The target is an Mth938-like domain-containing protein from Rhodobacterales.

Target sequence: MPTMLPTEFAGVPVDGYGPGFFRVGGVVHHGRVIVHAEGVHAWGGLEDRAALLALAGRVDVLFLGMGADIAFLPRALTAAVEEAGVMVEPMNSPSAARTYNVTLSEARRVACALVPL

Starting antibody Fv, numbered sequentially along each chain: VH: QVQLQQSGPELVRPGVSVKISCKGSGYTFTNYEYHWVKQSHAESLEWIGVIRPRVGKINYNQKFKDKATMTVDISSSTAYLELARLTSEDSAIYYCARGRFFRGGFDYWGQGTLVTVSS VL: DIVMTQTPKFLLVSAGDKVTITCKASQSVHPFLTWYQQKPGQSPKLLIYYADNRYAGVPDRFTGSGYGTDFTFTISTVQAEDLAVYFCQQTYSYPYTFGGGTKVEIK

The predicted pose of the binder on its target:
């Protein structure tokens, strides 16, 4: 039975958030970010496909945090990223961060791309 | 249009085996994993297992390990469930369902295959 | 196995009523909790994934909440077409397990 609290942490977790920011590995980042095992990057948002496509070959799953709620599904973006071999799950940003942390702690190749609240 | 089409109902005697098919269409078959679910009555759903065509990985619910065999044929975009040595306890509706690789639930389900084992 | 305890088992309500269904896991499943609707004679249909994310095309009256062991599913203003059995499912660890279902009937 897997647990959510492994004895060894592999990667950089999202450990906080608030209006306009995310805390990643104890460091506050303002605005939109991409987070994965090797670090955190600023991200141009849903219109910045190139940053998401750069995850190809490096991660298998992208948790796409759409802000406070999903008002509209980004189907064209999702299709483009999935065509490059990265499965995309759109969800609200708190869910994306939490799901990323749990999945990262299981040593899975994952990233999240987060729009702030 | 995404569709999972299952084979038709089975009426069989105890002791035989049946093989249920689940054909996926309207999407790239290997981008998803395939789950099988047994519904014995309206309020009883049991997860049988999952098969991942791209990597060939299979996980069974231990309860069904000696009863069920899951396979896929990628060339025909079809998942299969074989049920062995049927008894009356195996009478149920069997669903296939597709899921992504990361715990997000099952977004499309087949229409179900009724298996009736009569003595 | 993670046991999912779903309550109530049965609800008889009027159109426009609020429906609340709870699901309790025997151990933490974090956000990996899914809600399905199964109308009479139909296959289950995904409504809510990751505890509180509404699947595409699902009306706003369906909401989910919760984390860890305690989860809630709500229909804010039930409609006649919502007559169904509702199931929770944990998708955190194998074997995936379902709640016992809640039958919702509209009088």
């Amino acid at each position: 039975m897997p647990t959510m609290l492994p004895t060894e942490f592999a990667g950089v977790p999202v450990d906080g958030y608030g209006p306009g920011f995310f805390r990643v590995g104890g460091v506050v980042h303002h605005g939109r970010v991409i987070v994965h095992a090797e670090g955190v990057h600023a991200w141009g948002g849903l219109e910045d496909r190139a940053a998401l496509l750069a995850l190809a070959g490096r991660v298998d799953v992208l948790f796409l945090g759409m802000g406070a709620d999903i008002a509209f599904l980004p189907r064209a973006l999702t299709a483009a990223v999935e065509e490059a071999g990265v499965m995309v799950e759109p969800m609200n940003s708190p869910s994306a961060a939490r799901t990323y942390n749990v999945t990262l702690s299981e040593a899975r190749r994952v990233a999240c791309a987060l729009v702030p609240l | 249009q995404v569709q999972l089409q299952q084979s038709g109902p089975e009426l069989v005697r105890p002791g035989v085996s049946v093989k249920i098919s689940c054909k996926g269409s309207g999407y790239t078959f290997t981008n998803y994993e395939y789950h099988w679910v047994k519904q014995s009555h309206a309020e009883s759903l049991e997860w049988i297992g999952v098969i991942r065509p791209r990597v060939g990985k299979i996980n069974y619910n231990q309860k069904f390990k000696d009863k069920a065999t899951m396979t896929v044929d990628i060339s025909s975009s079809t998942a299969y469930l074989e049920l062995a040595r049927l008894t009356s306890e195996d009478s149920a509706i069997y669903y296939c369902a597709r899921g992504r690789f990361f715990r997000g639930g099952f977004d499309y389900w087949g229409q179900g295959t009724l298996v009736t084992v009569s003595s | 196995d993670i046991v999912m305890t779903q309550t109530p088992k049965f609800l008889l309500v009027s159109a426009g009523d609020k429906v609340t269904i709870t699901c309790k896991a025997s151990q933490s499943v974090h956000p990996f909790l899914t809600w399905y609707q199964q109308k009479p004679g139909q296959s289950p249909k995904l409504l809510i994934y990751y505890a509180d994310n509404r699947y595409a095309g699902v009306p706003d009256r369906f909401t989910g909440s919760g984390y860890g062991t305690d989860f809630t599913f709500t229909i804010s203003t039930v409609q006649a077409e919502d007559l169904a059995v509702y199931f929770c499912q944990q998708t955190y660890s194998y074997p995936y397990t379902f709640g016992g279902g809640t039958k919702v009937e509209i009088k």

All structures and binding effects here are computed predictions rather than laboratory measurements.

## Round 1: heavy R103E

Introduced into the binder, heavy R103E compromises predicted affinity. The CDR-H3 arginine forms a salt bridge with target E106, whereas the variant cannot be placed reliably. Repulsion between the glutamates is a likely cause. R103 stays.

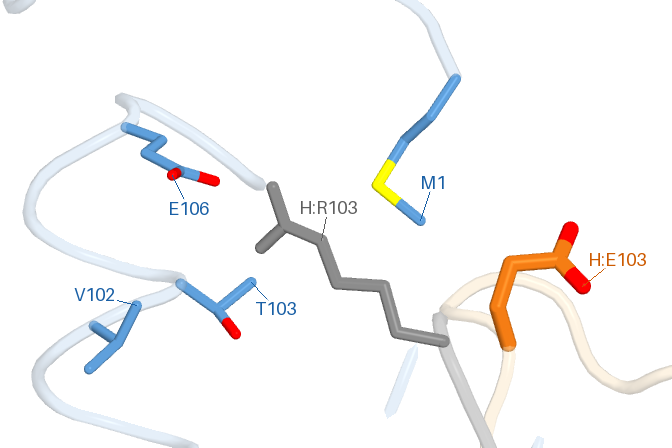
Heavy R103E near target V102, T103 and E106, with the old side chain gray, the new one orange and target residues blue. The close-ups each come from a single predicted structure, whose polar contacts are dashed; only those that persist from model to model count as bonds in the text.

## Round 2: heavy F102I, light P31D

The heavy F102I, light P31D variant shows improved predicted binding. Isoleucine retains the phenylalanine's hydrophobic contact with target V61 and F63, and a backbone hydrogen bond replaces packing against target E89. In CDR-L1, proline only grazes target T99, while aspartate pairs with target R98. Heavy Y32 also meets target M87. Either mutation could explain the gain, and both enter the baseline.

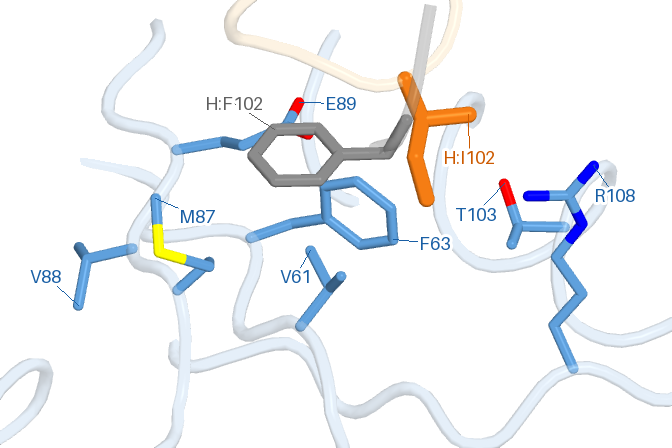
Heavy F102I beside target V61, F63 and E89.

## Round 3: heavy I102Q, light D31I

On this prediction, heavy I102Q with light D31I would make binding much weaker. No dependable pose emerges. The pair puts a polar amide where isoleucine meets target V61 and F63, and removes the charge that pairs with target R98. Both changes plausibly hurt, and neither is kept.

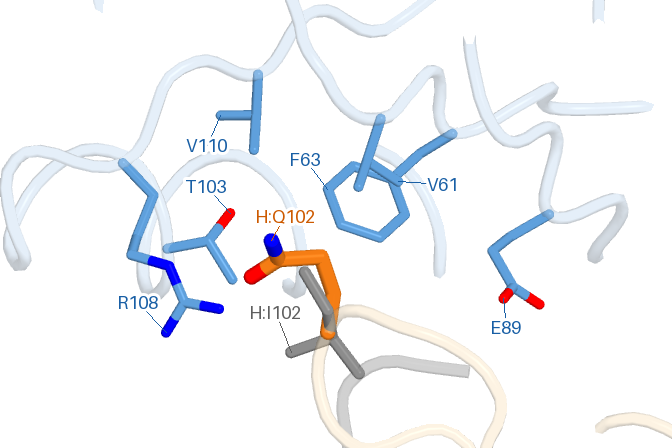
Heavy I102Q beside target V61, F63 and E89.

## Round 4: heavy G105A

The heavy G105A variant is predicted to gain affinity. Neither residue touches the target consistently, so contacts do not explain this. Alanine may steady CDR-H3 by restricting its backbone. It joins the baseline.

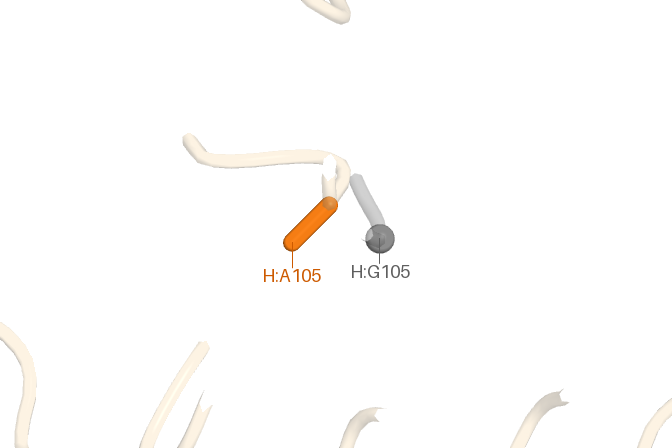
Heavy G105A, with no target residue close enough to draw.

## Round 5: light Y49M, light D52L

Against the baseline, light Y49M with D52L is predicted to leave a poorer binder. Framework Y49 hydrogen-bonds to the backbone of target P90, and D52 in CDR-L2 to target N92 and S95. Their nonpolar replacements only brush these residues, and light N53 loses a hydrogen bond to target N92. This polar patch seems to need polar partners, though the mutations' effects cannot be separated. Both are dropped.

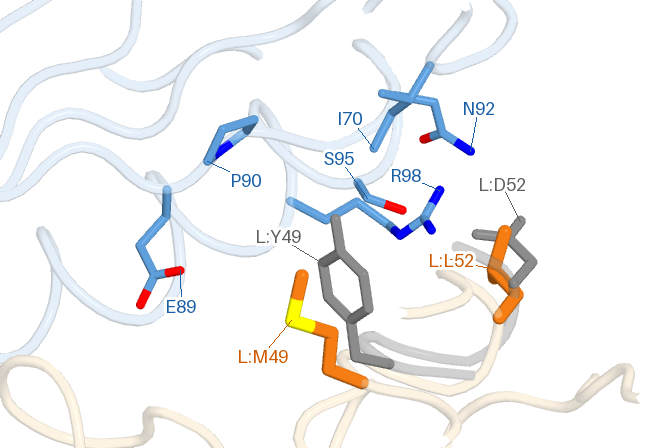
Light Y49M and D52L near target P90, N92 and S95.

## Round 6: heavy R100W

Versus the baseline, heavy R100W is probably by far the weaker binder. This CDR-H3 arginine forms salt bridges with target E82 and E89 and a hydrogen bond to the target's V88 backbone. Tryptophan, bulky and neutral, cannot supply that charge pairing, and the model finds no reliable placement. R100 stays.

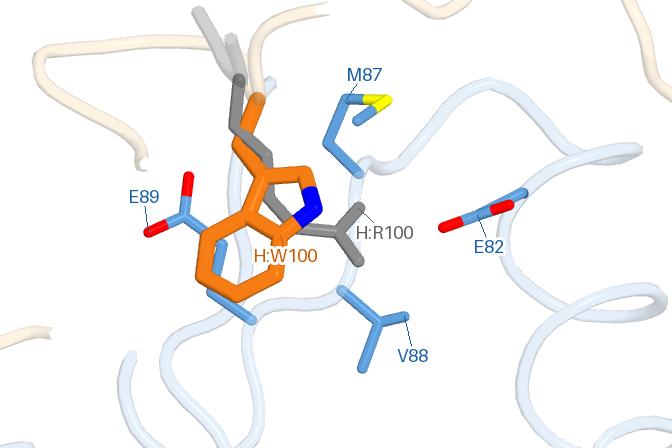
Heavy R100W among target E82, V88 and E89.

## Round 7: light H30D

Light H30D lowers predicted affinity. The CDR-L1 histidine rests against target V102, which aspartate hardly reaches. A short, charged side chain probably covers this hydrophobic spot poorly. H30 stays.

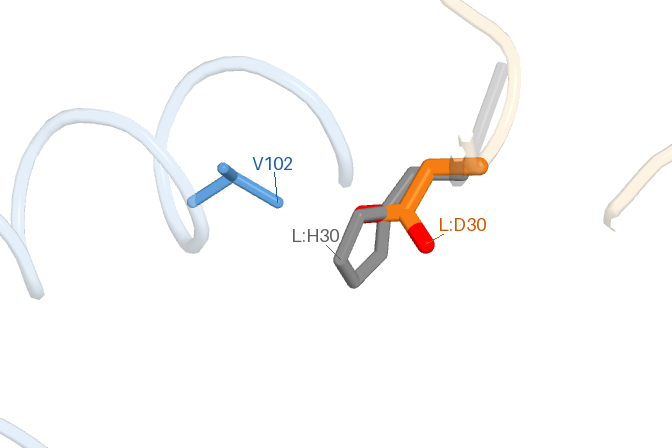
Light H30D beside target V102.

## Round 8: light Y50L, light N53Y

The light Y50L, N53Y variant shows reduced binding in the model, and its pose shifts. In CDR-L2, Y50 lies against target E89, M91 and T99, while leucine only skims target S95. N53 hydrogen-bonds to target S95 and to both the side chain and backbone of target N92; tyrosine retains only a bond to N92.

Elsewhere, heavy I102 leaves target V61, and light Y49 loses its bond to target P90. New contacts, including a salt bridge from heavy E33 to target R108, apparently do not compensate. The baseline stands.

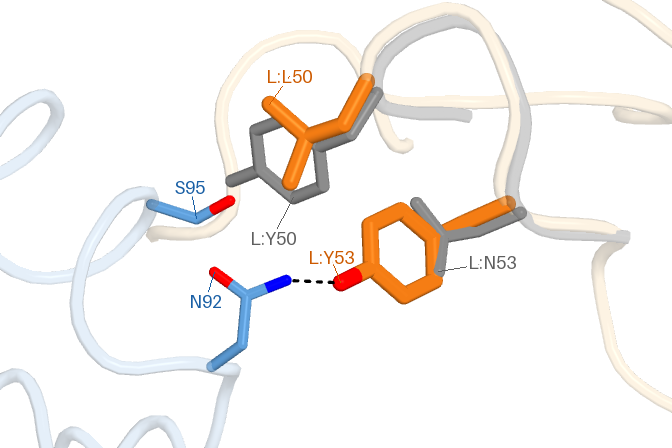
Light Y50L and N53Y near target N92 and S95, with the old binder laid onto the new pose.

## Round 9: heavy N31F

On this prediction, heavy N31F would make binding about the same. Both residues lie against target M87 from CDR-H1, so the aromatic ring seems to add little. N31 stays.

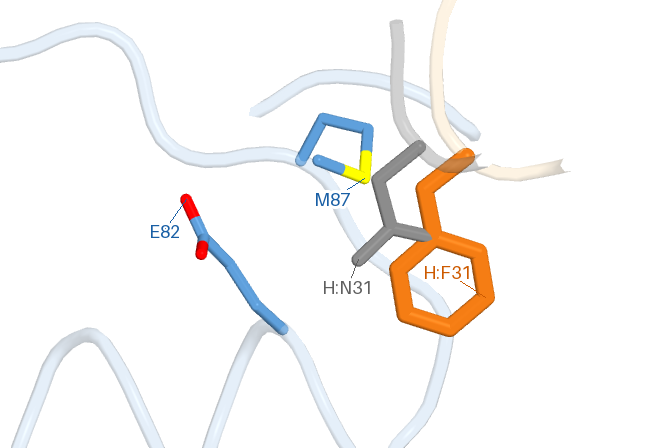
Heavy N31F near target E82 and M87.

## Round 10: light Y50R

The light Y50R variant suffers a large predicted loss of affinity and has no trustworthy pose. Although target E89 is nearby, the tyrosine also contacts target M91 and T99, and a long, charged side chain may fit poorly between them. The mutation is discarded.

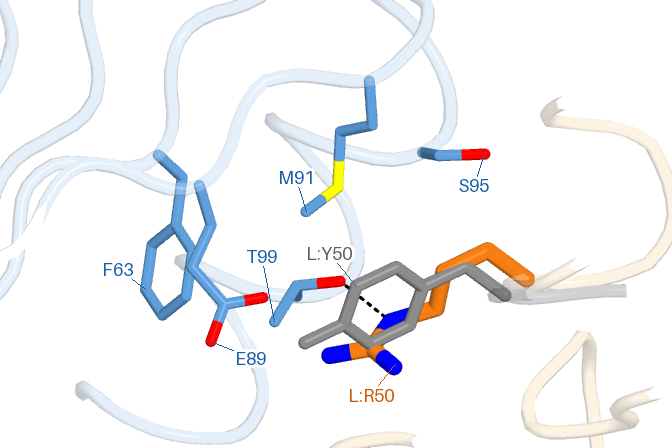
Light Y50R among target E89, M91 and T99.

## Round 11: light Y49F

Light Y49F is predicted to leave a better binder than the baseline. Removing the hydroxyl gives up the hydrogen bond to target P90, but the ring now sits against target I70. Hydrophobic contact appears more valuable here, which suggests that losing this bond alone does not explain round 5. F49 is carried forward.

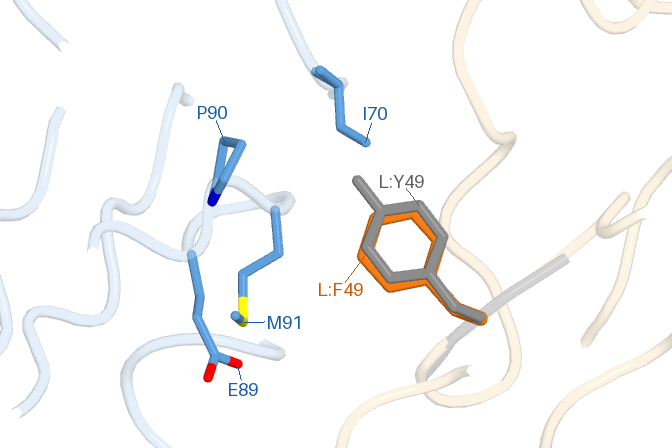
Light Y49F near target I70, P90 and M91.

## Round 12: heavy I102E, light D31I

Versus the baseline, heavy I102E with light D31I is probably the weaker binder. I102 nestles against target V61, F63, T103 and R108, whereas glutamate makes no lasting contact, even with that arginine. Light I31 touches target S95 and R98 but forfeits the salt bridge. Heavy R103 also replaces heavy R52 near the like charge of target R108. As in round 3, blame cannot be divided, and neither mutation is kept.

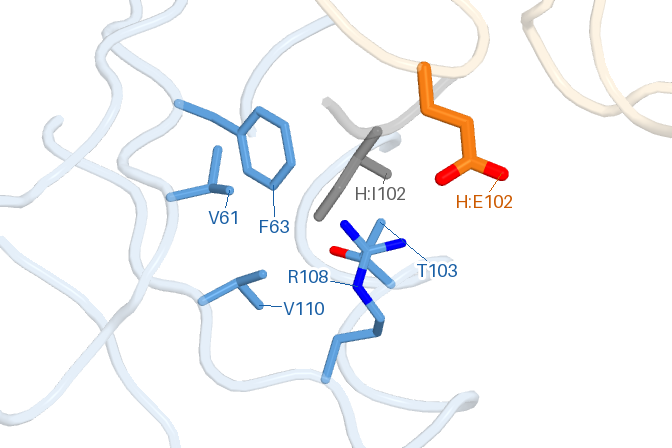
Heavy I102E beside target V61, F63 and R108.

## Round 13: heavy R100P, light R54Q

Together, heavy R100P and light R54Q severely compromise predicted affinity. In this baseline, R100 simply lies against target E89; proline does too, and also touches target M87. Light R54 in CDR-L2 grazes target I70, while glutamine has no stable contact. These small changes hardly explain the loss. Proline may distort CDR-H3, and hydrogen bonds from light D52 to target S95 and light N53 to target N92 disappear. Both arginines stay.

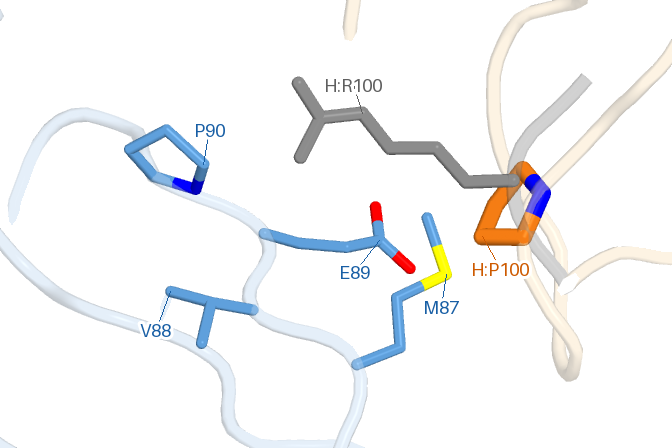
Heavy R100P near target M87 and E89.

## Round 14: heavy Y32K, light Y50N

The heavy Y32K, light Y50N variant shows improved predicted binding. Heavy position 32, in CDR-H1, has no consistent target contact before or after. Light position 50 exchanges packing on target M91 for a hydrogen bond to target T99, a good match for a small amide.

Although light D52 loses its bond to target S95, CDR-H3 engages more fully. Heavy R100 gains a salt bridge to target E89 and a hydrogen bond to the target's P90 backbone, and the heavy F101 backbone bonds to E89. Neither mutation can be credited alone, and both enter the baseline.

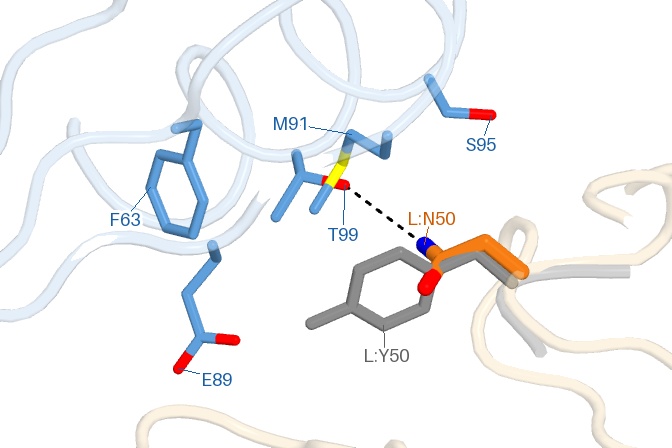
Light Y50N among target E89, M91 and T99.

## Round 15: heavy R100Y, light H30M

On this prediction, heavy R100Y with light H30M would make binding far weaker. Tyrosine preserves the packing on target E89 and the bond to target P90, but not the salt bridge. Methionine, like histidine, covers target V102. Light N50 also trades its bond to target T99 for packing on target S95. Given round 6, losing the arginine is the likelier cause, though this pair does not isolate it. Neither is kept.

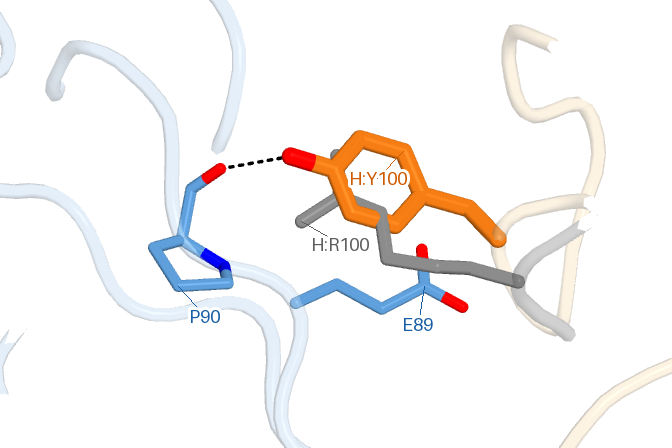
Heavy R100Y beside target E89 and P90.

## What the predictions favor

The best design comes from round 14 and is predicted to bind far better than the start, with a confidently modelled interface. It carries heavy Y32K, F102I and G105A, and light P31D, Y49F and Y50N.

Final sequence: VH: QVQLQQSGPELVRPGVSVKISCKGSGYTFTNKEYHWVKQSHAESLEWIGVIRPRVGKINYNQKFKDKATMTVDISSSTAYLELARLTSEDSAIYYCARGRFIRGAFDYWGQGTLVTVSS VL: DIVMTQTPKFLLVSAGDKVTITCKASQSVHDFLTWYQQKPGQSPKLLIFNADNRYAGVPDRFTGSGYGTDFTFTISTVQAEDLAVYFCQQTYSYPYTFGGGTKVEIK

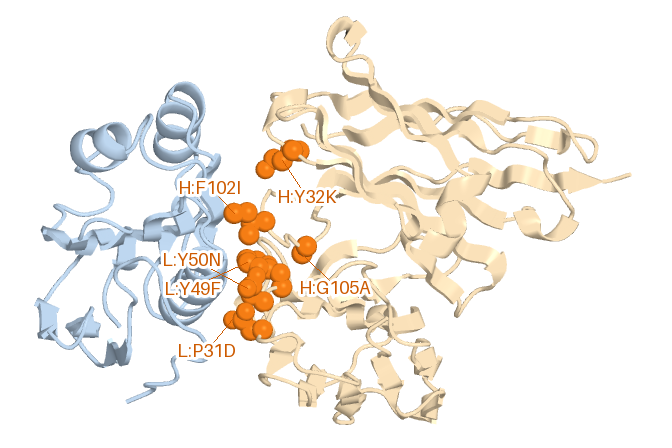
The final complex, with the target pale blue, the binder pale orange and side chains that differ from the start as orange spheres.

The predictions favor matched charges: arginines at heavy 100 and 103 for target E89 and E106, and aspartate at light 31 for target R98. Hydrophobic surfaces want cover, with heavy F101 and I102 over target V61, F63 and M87, light F49 against target I70 and M91, and light H30 and F32 on target V102. Small polar side chains at light 50, 52 and 53 suit target T99, N92 and S95. Alanine is preferred to glycine at heavy 105, despite making no steady contact.

The models argue against replacing heavy R100, putting acids at heavy 103 or light 30, or putting arginine at light 50. On evidence from paired mutations only, they also disfavor polar residues at heavy 102, isoleucine at light 31, and large hydrophobic or aromatic residues at light 52 and 53.